Substitutions in a minibinder against a Phycisphaerae acylphosphatase

The binder covered an exposed strand of an acylphosphatase from Phycisphaerae, along with the helix and loop leading into it. The starting design, a 93-residue minibinder, laid its third strand against this edge through backbone hydrogen bonds, while its second helix met an arginine on the target strand. Every structure and outcome here is a computer's prediction of the interface, with no laboratory measurement behind it.

Target sequence: MSSGKVRRSTSFHGRVQGVGFRATVQSIARMHRVSGWVRNEADGSVRCIAEGIGTDLDAFHDAILVRMDAFVTSYRSSESEASDEYRAFVIRD

Starting binder sequence: MSKEELIKELIEIFNKEGKELEKEIGQRVEAEPKVIVKDGEINAFFSLYLFNDKKPDKPLRHTFGFSARDLTKEEFKKELKEFIEEIRELAKQ

Structure prediction before any mutation:
């Protein structure tokens, strides 16, 4: 069962579109036990939905922030119960 | 006002808003403000942990963070208001 899993919705702000951000997130996701998606938003931000165990999600997000330090000026994240609807981590449009 | 004095005031505002949210939603809320200074840059992270009475060891974490070079009290209050409203909406689910 996935009793330890959560859903984390994160918005990244800064110079985050047009810099390979989504591809970087997907590449990082392959090295962590997370599923979900990442997408550019109309307001210039990048939205990421990820599900996994909290520690896996923390490692995933920490890797993103480390890799993209020069580009991210702020972020916001919220957790909720995992939906278990995702089988992989994909880029969305 | 110095950066240190501003950040101290923002932490006080954040902690107060966490207590008010706790009263409003009827769930235990724990506030965790964190500030990291690296290479002259200030990064501030403001987390609220929401506890389910039936699962007190597995709180849901909600965070917003800044690279806070130009952060003002007014910008912080605006972001905090939106952050709190988003959590309030999630708590209804």

1. What Leu90 to Arg did, basically, was boost predicted binding. This residue on the binder's second helix had grazed the target's Ser78 and Glu79, and now grazed Glu79 and Ser80. A positive charge near the glutamate may have helped, although no salt bridge appeared. Arg90 was carried forward.

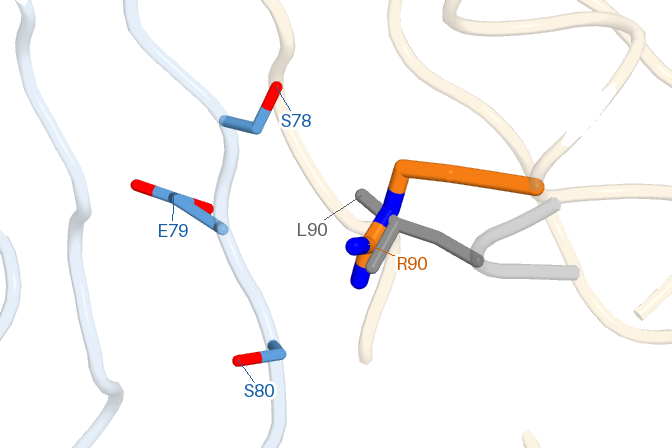
Leu90 to Arg beside the target's Ser78, Glu79 and Ser80, with the old side chain gray, the new one orange and target residues blue. Only one of the repeated predictions is pictured each time, with dashes for its possible hydrogen bonds; the description keeps to bonds found in a majority of the models.

2. His62 to Gln, computed against the best design so far, came out negative for binding. On the binder's third strand, histidine had lain against the target's Ser78 and hydrogen-bonded to it. Glutamine stayed in contact but bonded to the backbone of the target's Glu79 instead, perhaps fitting less snugly than the ring.

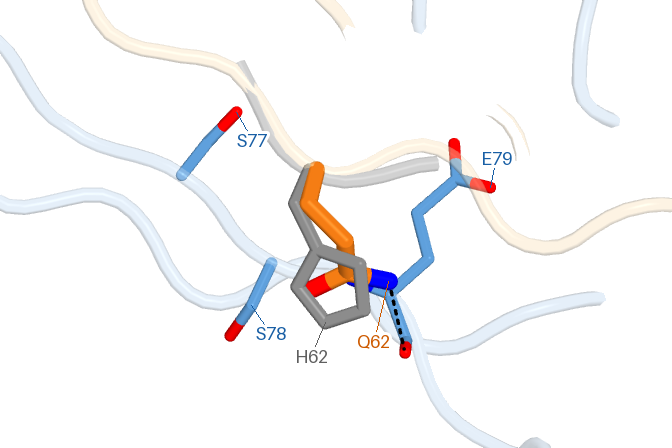
His62 to Gln with the target's Ser77, Ser78 and Glu79.

3. With Phe45 to Tyr, predicted binding held steady. Either ring, projecting from the binder's second strand, rested on the target's Tyr75, and the added hydroxyl found no partner on the target. Phe45 stayed.

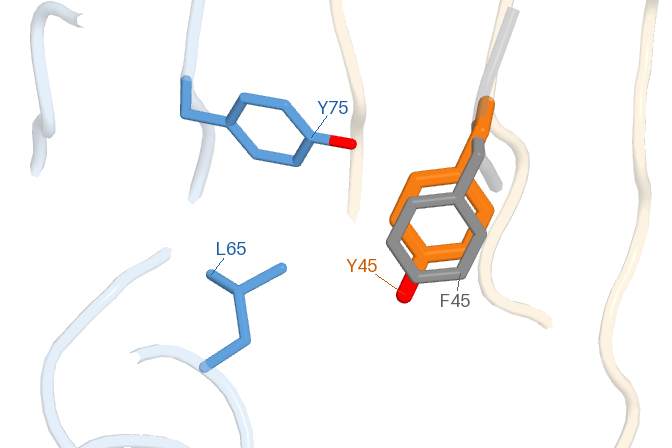
Phe45 to Tyr with the target's Leu65 and Tyr75.

4. Gly65 to Phe was predicted to be about level with the best design so far. This third-strand position kept its backbone hydrogen bond to the target's Tyr75, and the ring added contact with the target's Leu65, Ser74 and Tyr75. The binder's Thr63 lost touch with Tyr75, so the gain may have been partly a trade.

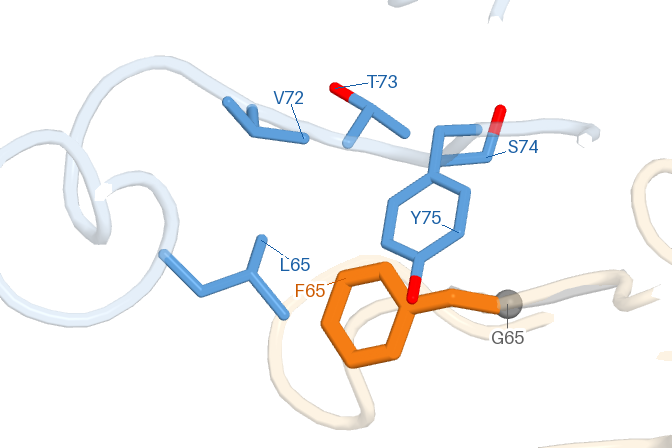
Gly65 to Phe with the target's Leu65, Ser74 and Tyr75.

5. Taken alone, the Leu60 to Gln variant was predicted to bind far less tightly than the best design so far. Leucine, in the loop before the binder's third strand, had nestled against the target's Glu79 and Ser80, which glutamine only brushed. A nonpolar side chain probably secured this end of the pairing better.

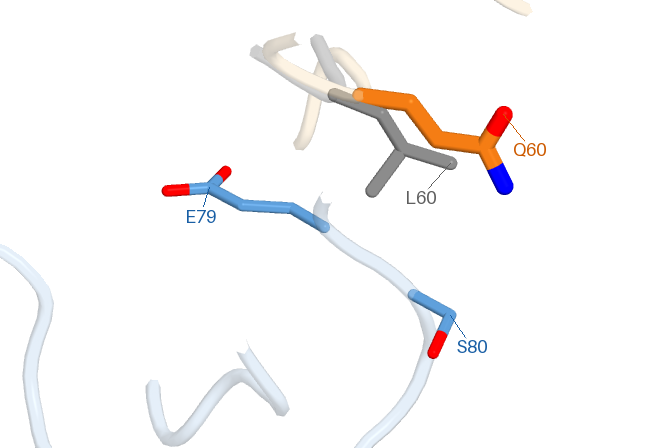
Leu60 to Gln with the target's Glu79 and Ser80.

6. Glu82 to Gln essentially left predicted binding as it was. The neutral amide gave up a salt bridge from the binder's second helix to the target's Arg76. That bridge seemed dispensable, possibly because the binder's Glu79 and Glu86 also paired with the arginine.

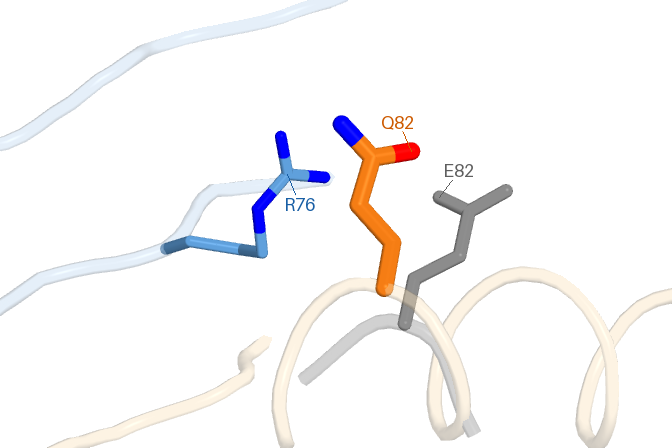
Glu82 to Gln with the target's Arg76.

7. For His62 to Ser, the computed outcome was strongly negative for binding. The short serine lost histidine's hydrogen bond to the target's Ser78 and only skimmed Ser77 and Ser78. The binder's Leu60 also came away from the target's Glu79 and Ser80, suggesting that the histidine helped seat its neighbours.

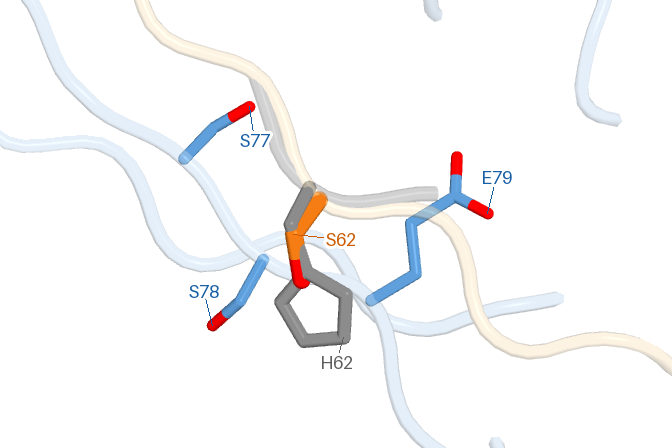
His62 to Ser with the target's Ser77, Ser78 and Glu79.

8. With Phe83 to Gln, predicted binding weakened. The ring on the binder's second helix had leaned on the target's Arg76, whereas glutamine made no lasting contact. The salt bridge from the binder's Glu86 to Arg76 also disappeared, so the ring may have held the arginine in place.

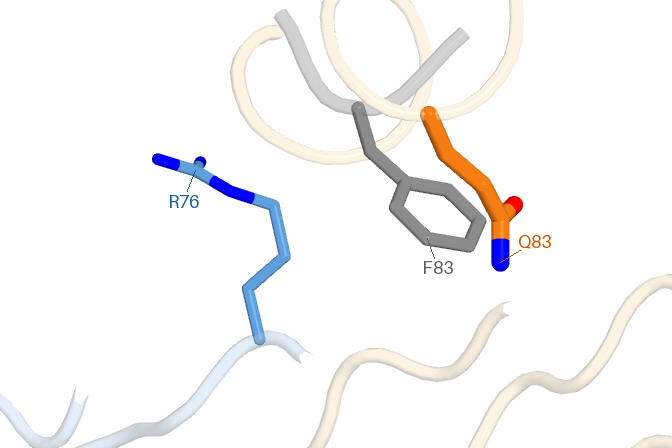
Phe83 to Gln with the target's Arg76.

9. Arg61 to His was flagged as probably much looser than the best design so far. On the binder's third strand, arginine had formed a salt bridge with the target's Asp58 while sitting near the like charge of the target's Arg8. Histidine lost both interactions and kept the backbone bonds to the target's Glu79. These contacts did not explain so large a drop.

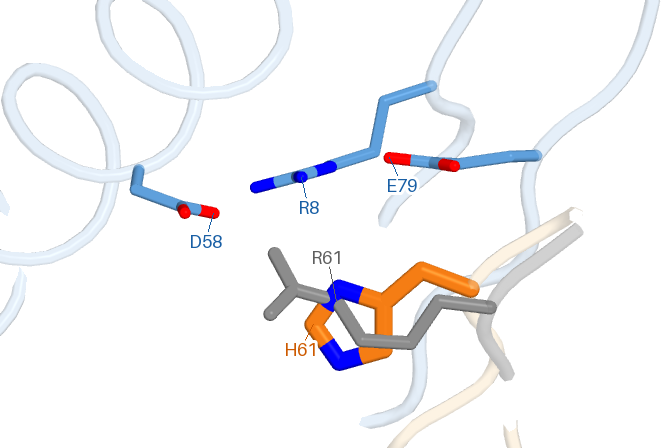
Arg61 to His with the target's Arg8, Asp58 and Glu79.

10. On its own, the Gly65 to Met variant was expected to bind about as tightly as the best design so far. Like phenylalanine, methionine reached the target's Leu65, Ser74 and Tyr75, while the binder's Thr63 lost its contact with Tyr75. Nonpolar bulk seemed to be tolerated here without benefit.

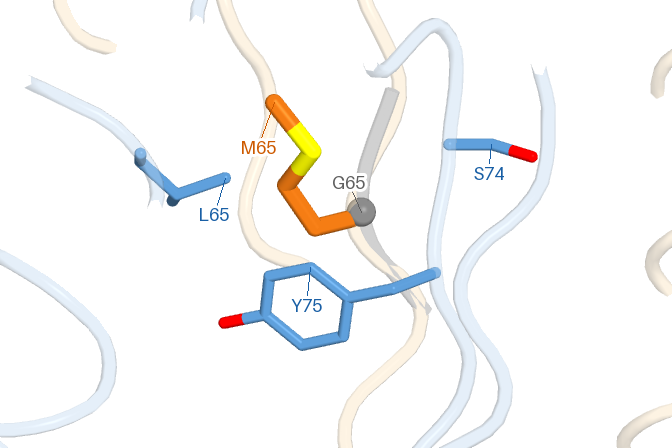
Gly65 to Met with the target's Leu65, Ser74 and Tyr75.

11. Gly65 to Gln reduced predicted binding. Glutamine kept the backbone bond and touched the target's Tyr75, but the binder's Phe45 lost that tyrosine and its Phe66 lost the target's Ser74. A polar amide probably suited this largely hydrophobic patch poorly.

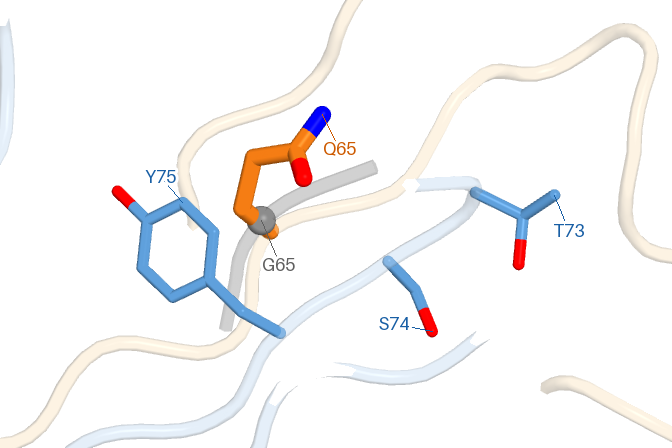
Gly65 to Gln with the target's Thr73, Ser74 and Tyr75.

12. Arg61 to Val, computed against the best design so far, was flat for binding. Like histidine, valine kept the backbone bonds to the target's Glu79 and shed both the Asp58 salt bridge and the repulsion from Arg8. The bridge therefore looked unnecessary, and side-chain shape may have mattered more. Arg61 stayed.

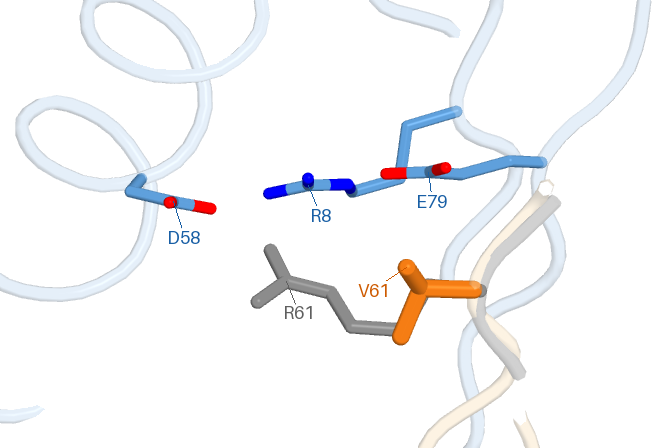
Arg61 to Val with the target's Arg8, Asp58 and Glu79.

13. With Thr63 to Ser, predicted binding improved. This third-strand residue gave up its contact with the target's Tyr75, kept its backbone bond to the target's Ser77 and gained another hydrogen bond to that serine. Dropping the methyl may have freed the hydroxyl to reach it. Although the binder's His62 lost its bond to the target's Ser78, Ser63 was carried forward alongside Arg90.

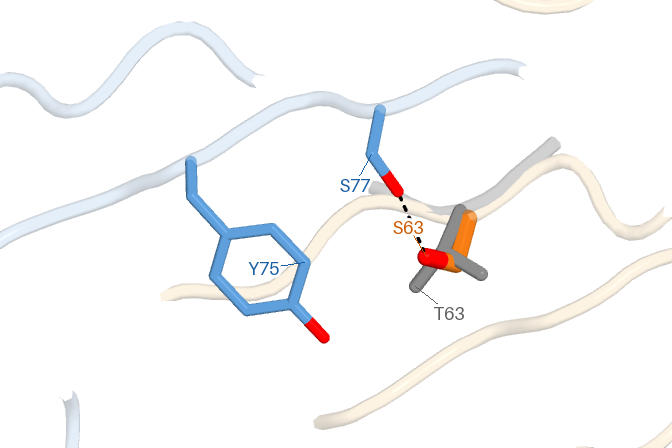
Thr63 to Ser with the target's Tyr75 and Ser77.

14. Glu89 to Lys was probably indistinguishable in binding from the best design so far, as modelled. Neither side chain at this spot on the binder's second helix kept contact with the target, which likely explained why reversing the charge mattered so little.

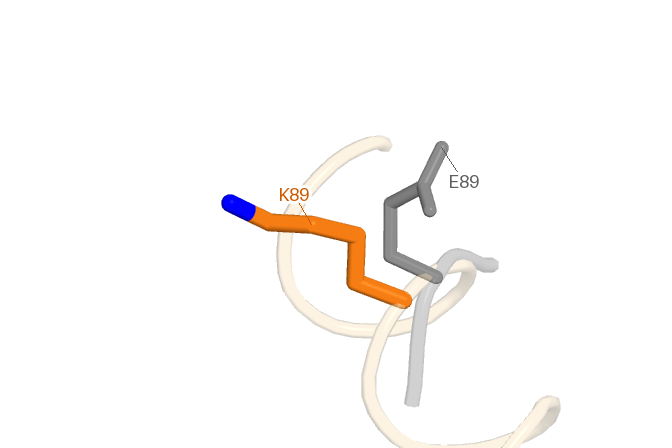
Glu89 to Lys, with no target residue close enough to be drawn.

15. By itself, the Leu60 to Phe variant was predicted to bind less tightly than the best design so far. The ring kept leucine's contacts with the target's Glu79 and Ser80 and added Val6 and Glu81. Wider contact did not account for the decline, but the binder's loop may have accommodated leucine's shape better.

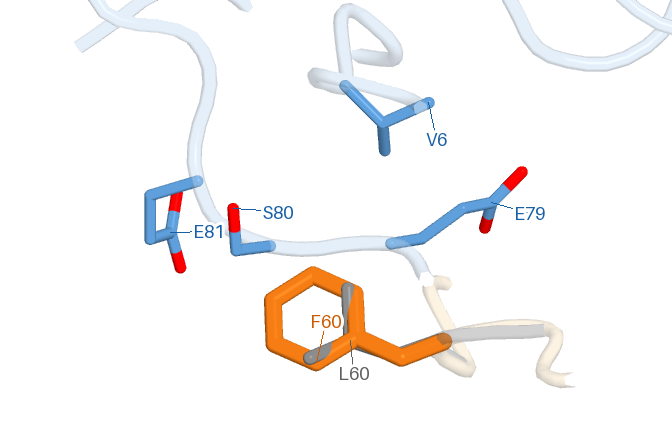
Leu60 to Phe with the target's Val6, Glu79, Ser80 and Glu81.

16. Arg61 to Ala boosted predicted binding. Alanine kept the backbone pairing with the target's Glu79, without the Asp58 salt bridge or the repulsion from Arg8. The binder shifted, bringing its first-strand Lys34 onto the target's Asp62 and its Ile36 onto the target's Val66 and Asp69, while some contacts near the far end of the target strand lapsed. Histidine and valine had removed the same charge without gain, so small size may have allowed the new seating, though only alanine was tried with Ser63 present. Ala61 was carried forward.

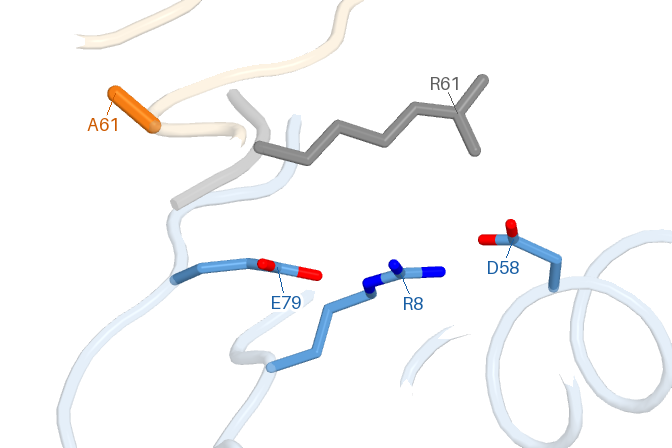
Arg61 to Ala with the target's Arg8, Asp58 and Glu79.

17. For Glu82 to Lys, the computed outcome was flat for binding. By now this helix glutamate had no lasting contact with the target, and lysine made none either. As with glutamine earlier, the charge here seemed unimportant.

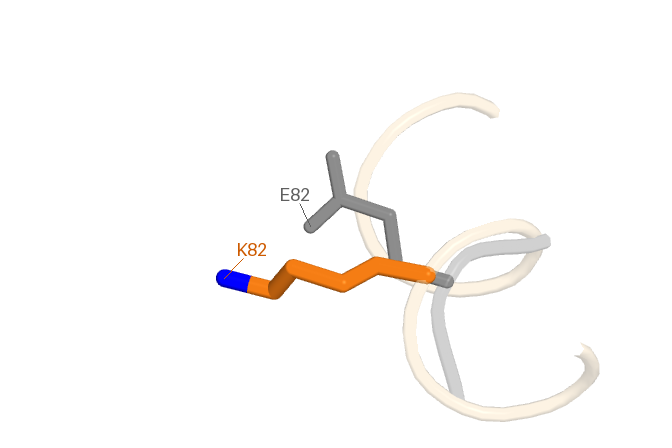
Glu82 to Lys, with no target residue close enough to be drawn.

18. With Ser67 to Asp, predicted binding weakened sharply. On the binder's third strand, both residues touched the target's Thr73 and bonded to its backbone. However, the binder's Lys38 lost its salt bridge to the target's Asp69, and the binder's Arg69 left the target's Ala70. The new carboxylate may have repelled Asp69 or drawn those basic side chains away.

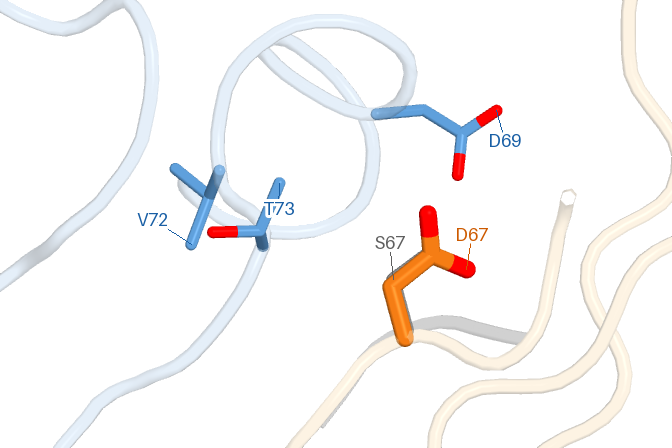
Ser67 to Asp with the target's Asp69, Val72 and Thr73.

19. Phe64 to Leu was predicted to bind much like the best design so far. Both third-strand side chains lay against the target's Arg76, suggesting that nonpolar bulk was enough here without a ring. Phe64 stayed.

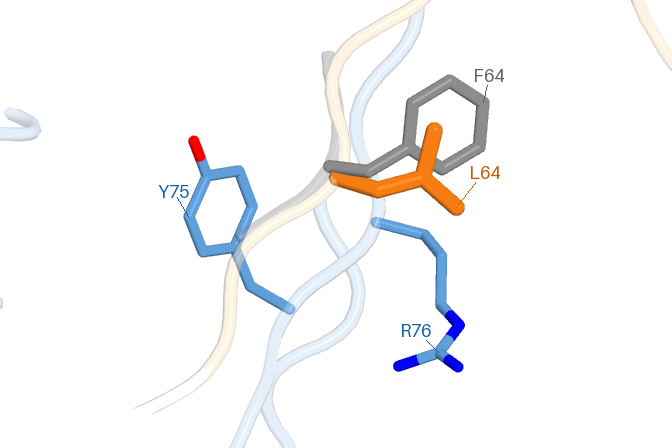
Phe64 to Leu with the target's Tyr75 and Arg76.

The best design overall combined Leu90 to Arg, Thr63 to Ser and Arg61 to Ala. It was predicted to bind far better than the start, with a confidently modelled interface.

Final binder sequence: MSKEELIKELIEIFNKEGKELEKEIGQRVEAEPKVIVKDGEINAFFSLYLFNDKKPDKPLAHSFGFSARDLTKEEFKKELKEFIEEIRERAKQ

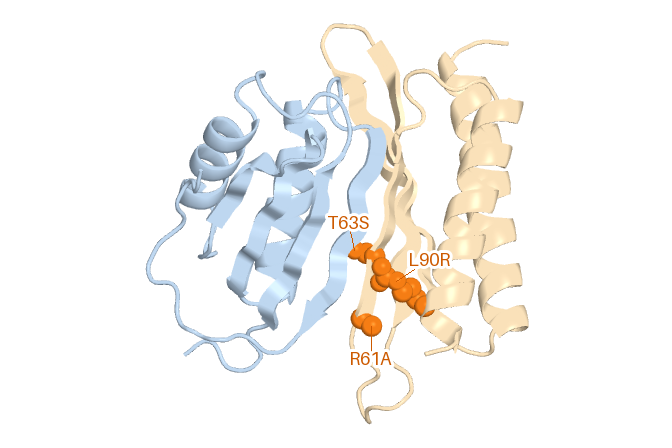
The final complex, with the target pale blue, the binder pale orange and the side chains that differ from the start as orange spheres.

The predictions favored a binder strand whose positions 61, 63, 65 and 67 paired with the backbone of the target's Glu79, Ser77, Tyr75 and Thr73. Small side chains suited these binder positions: alanine at 61, serine at 63 and 67, and glycine at 65, where nonpolar bulk was tolerated but added nothing. Around them, the predictions favored Leu60 and His62 against the target's Ser78 to Ser80, an aromatic residue at 45 against the target's Tyr75, Phe83 and a nonpolar residue at 64 against the target's Arg76, and arginine at 90 near the target's Glu79. They argued against glutamine at 60, 62, 65 or 83, phenylalanine at 60, histidine at 61, serine at 62, and aspartate at 67 near the target's Asp69. Charge at binder positions 82 and 89 made little predicted difference.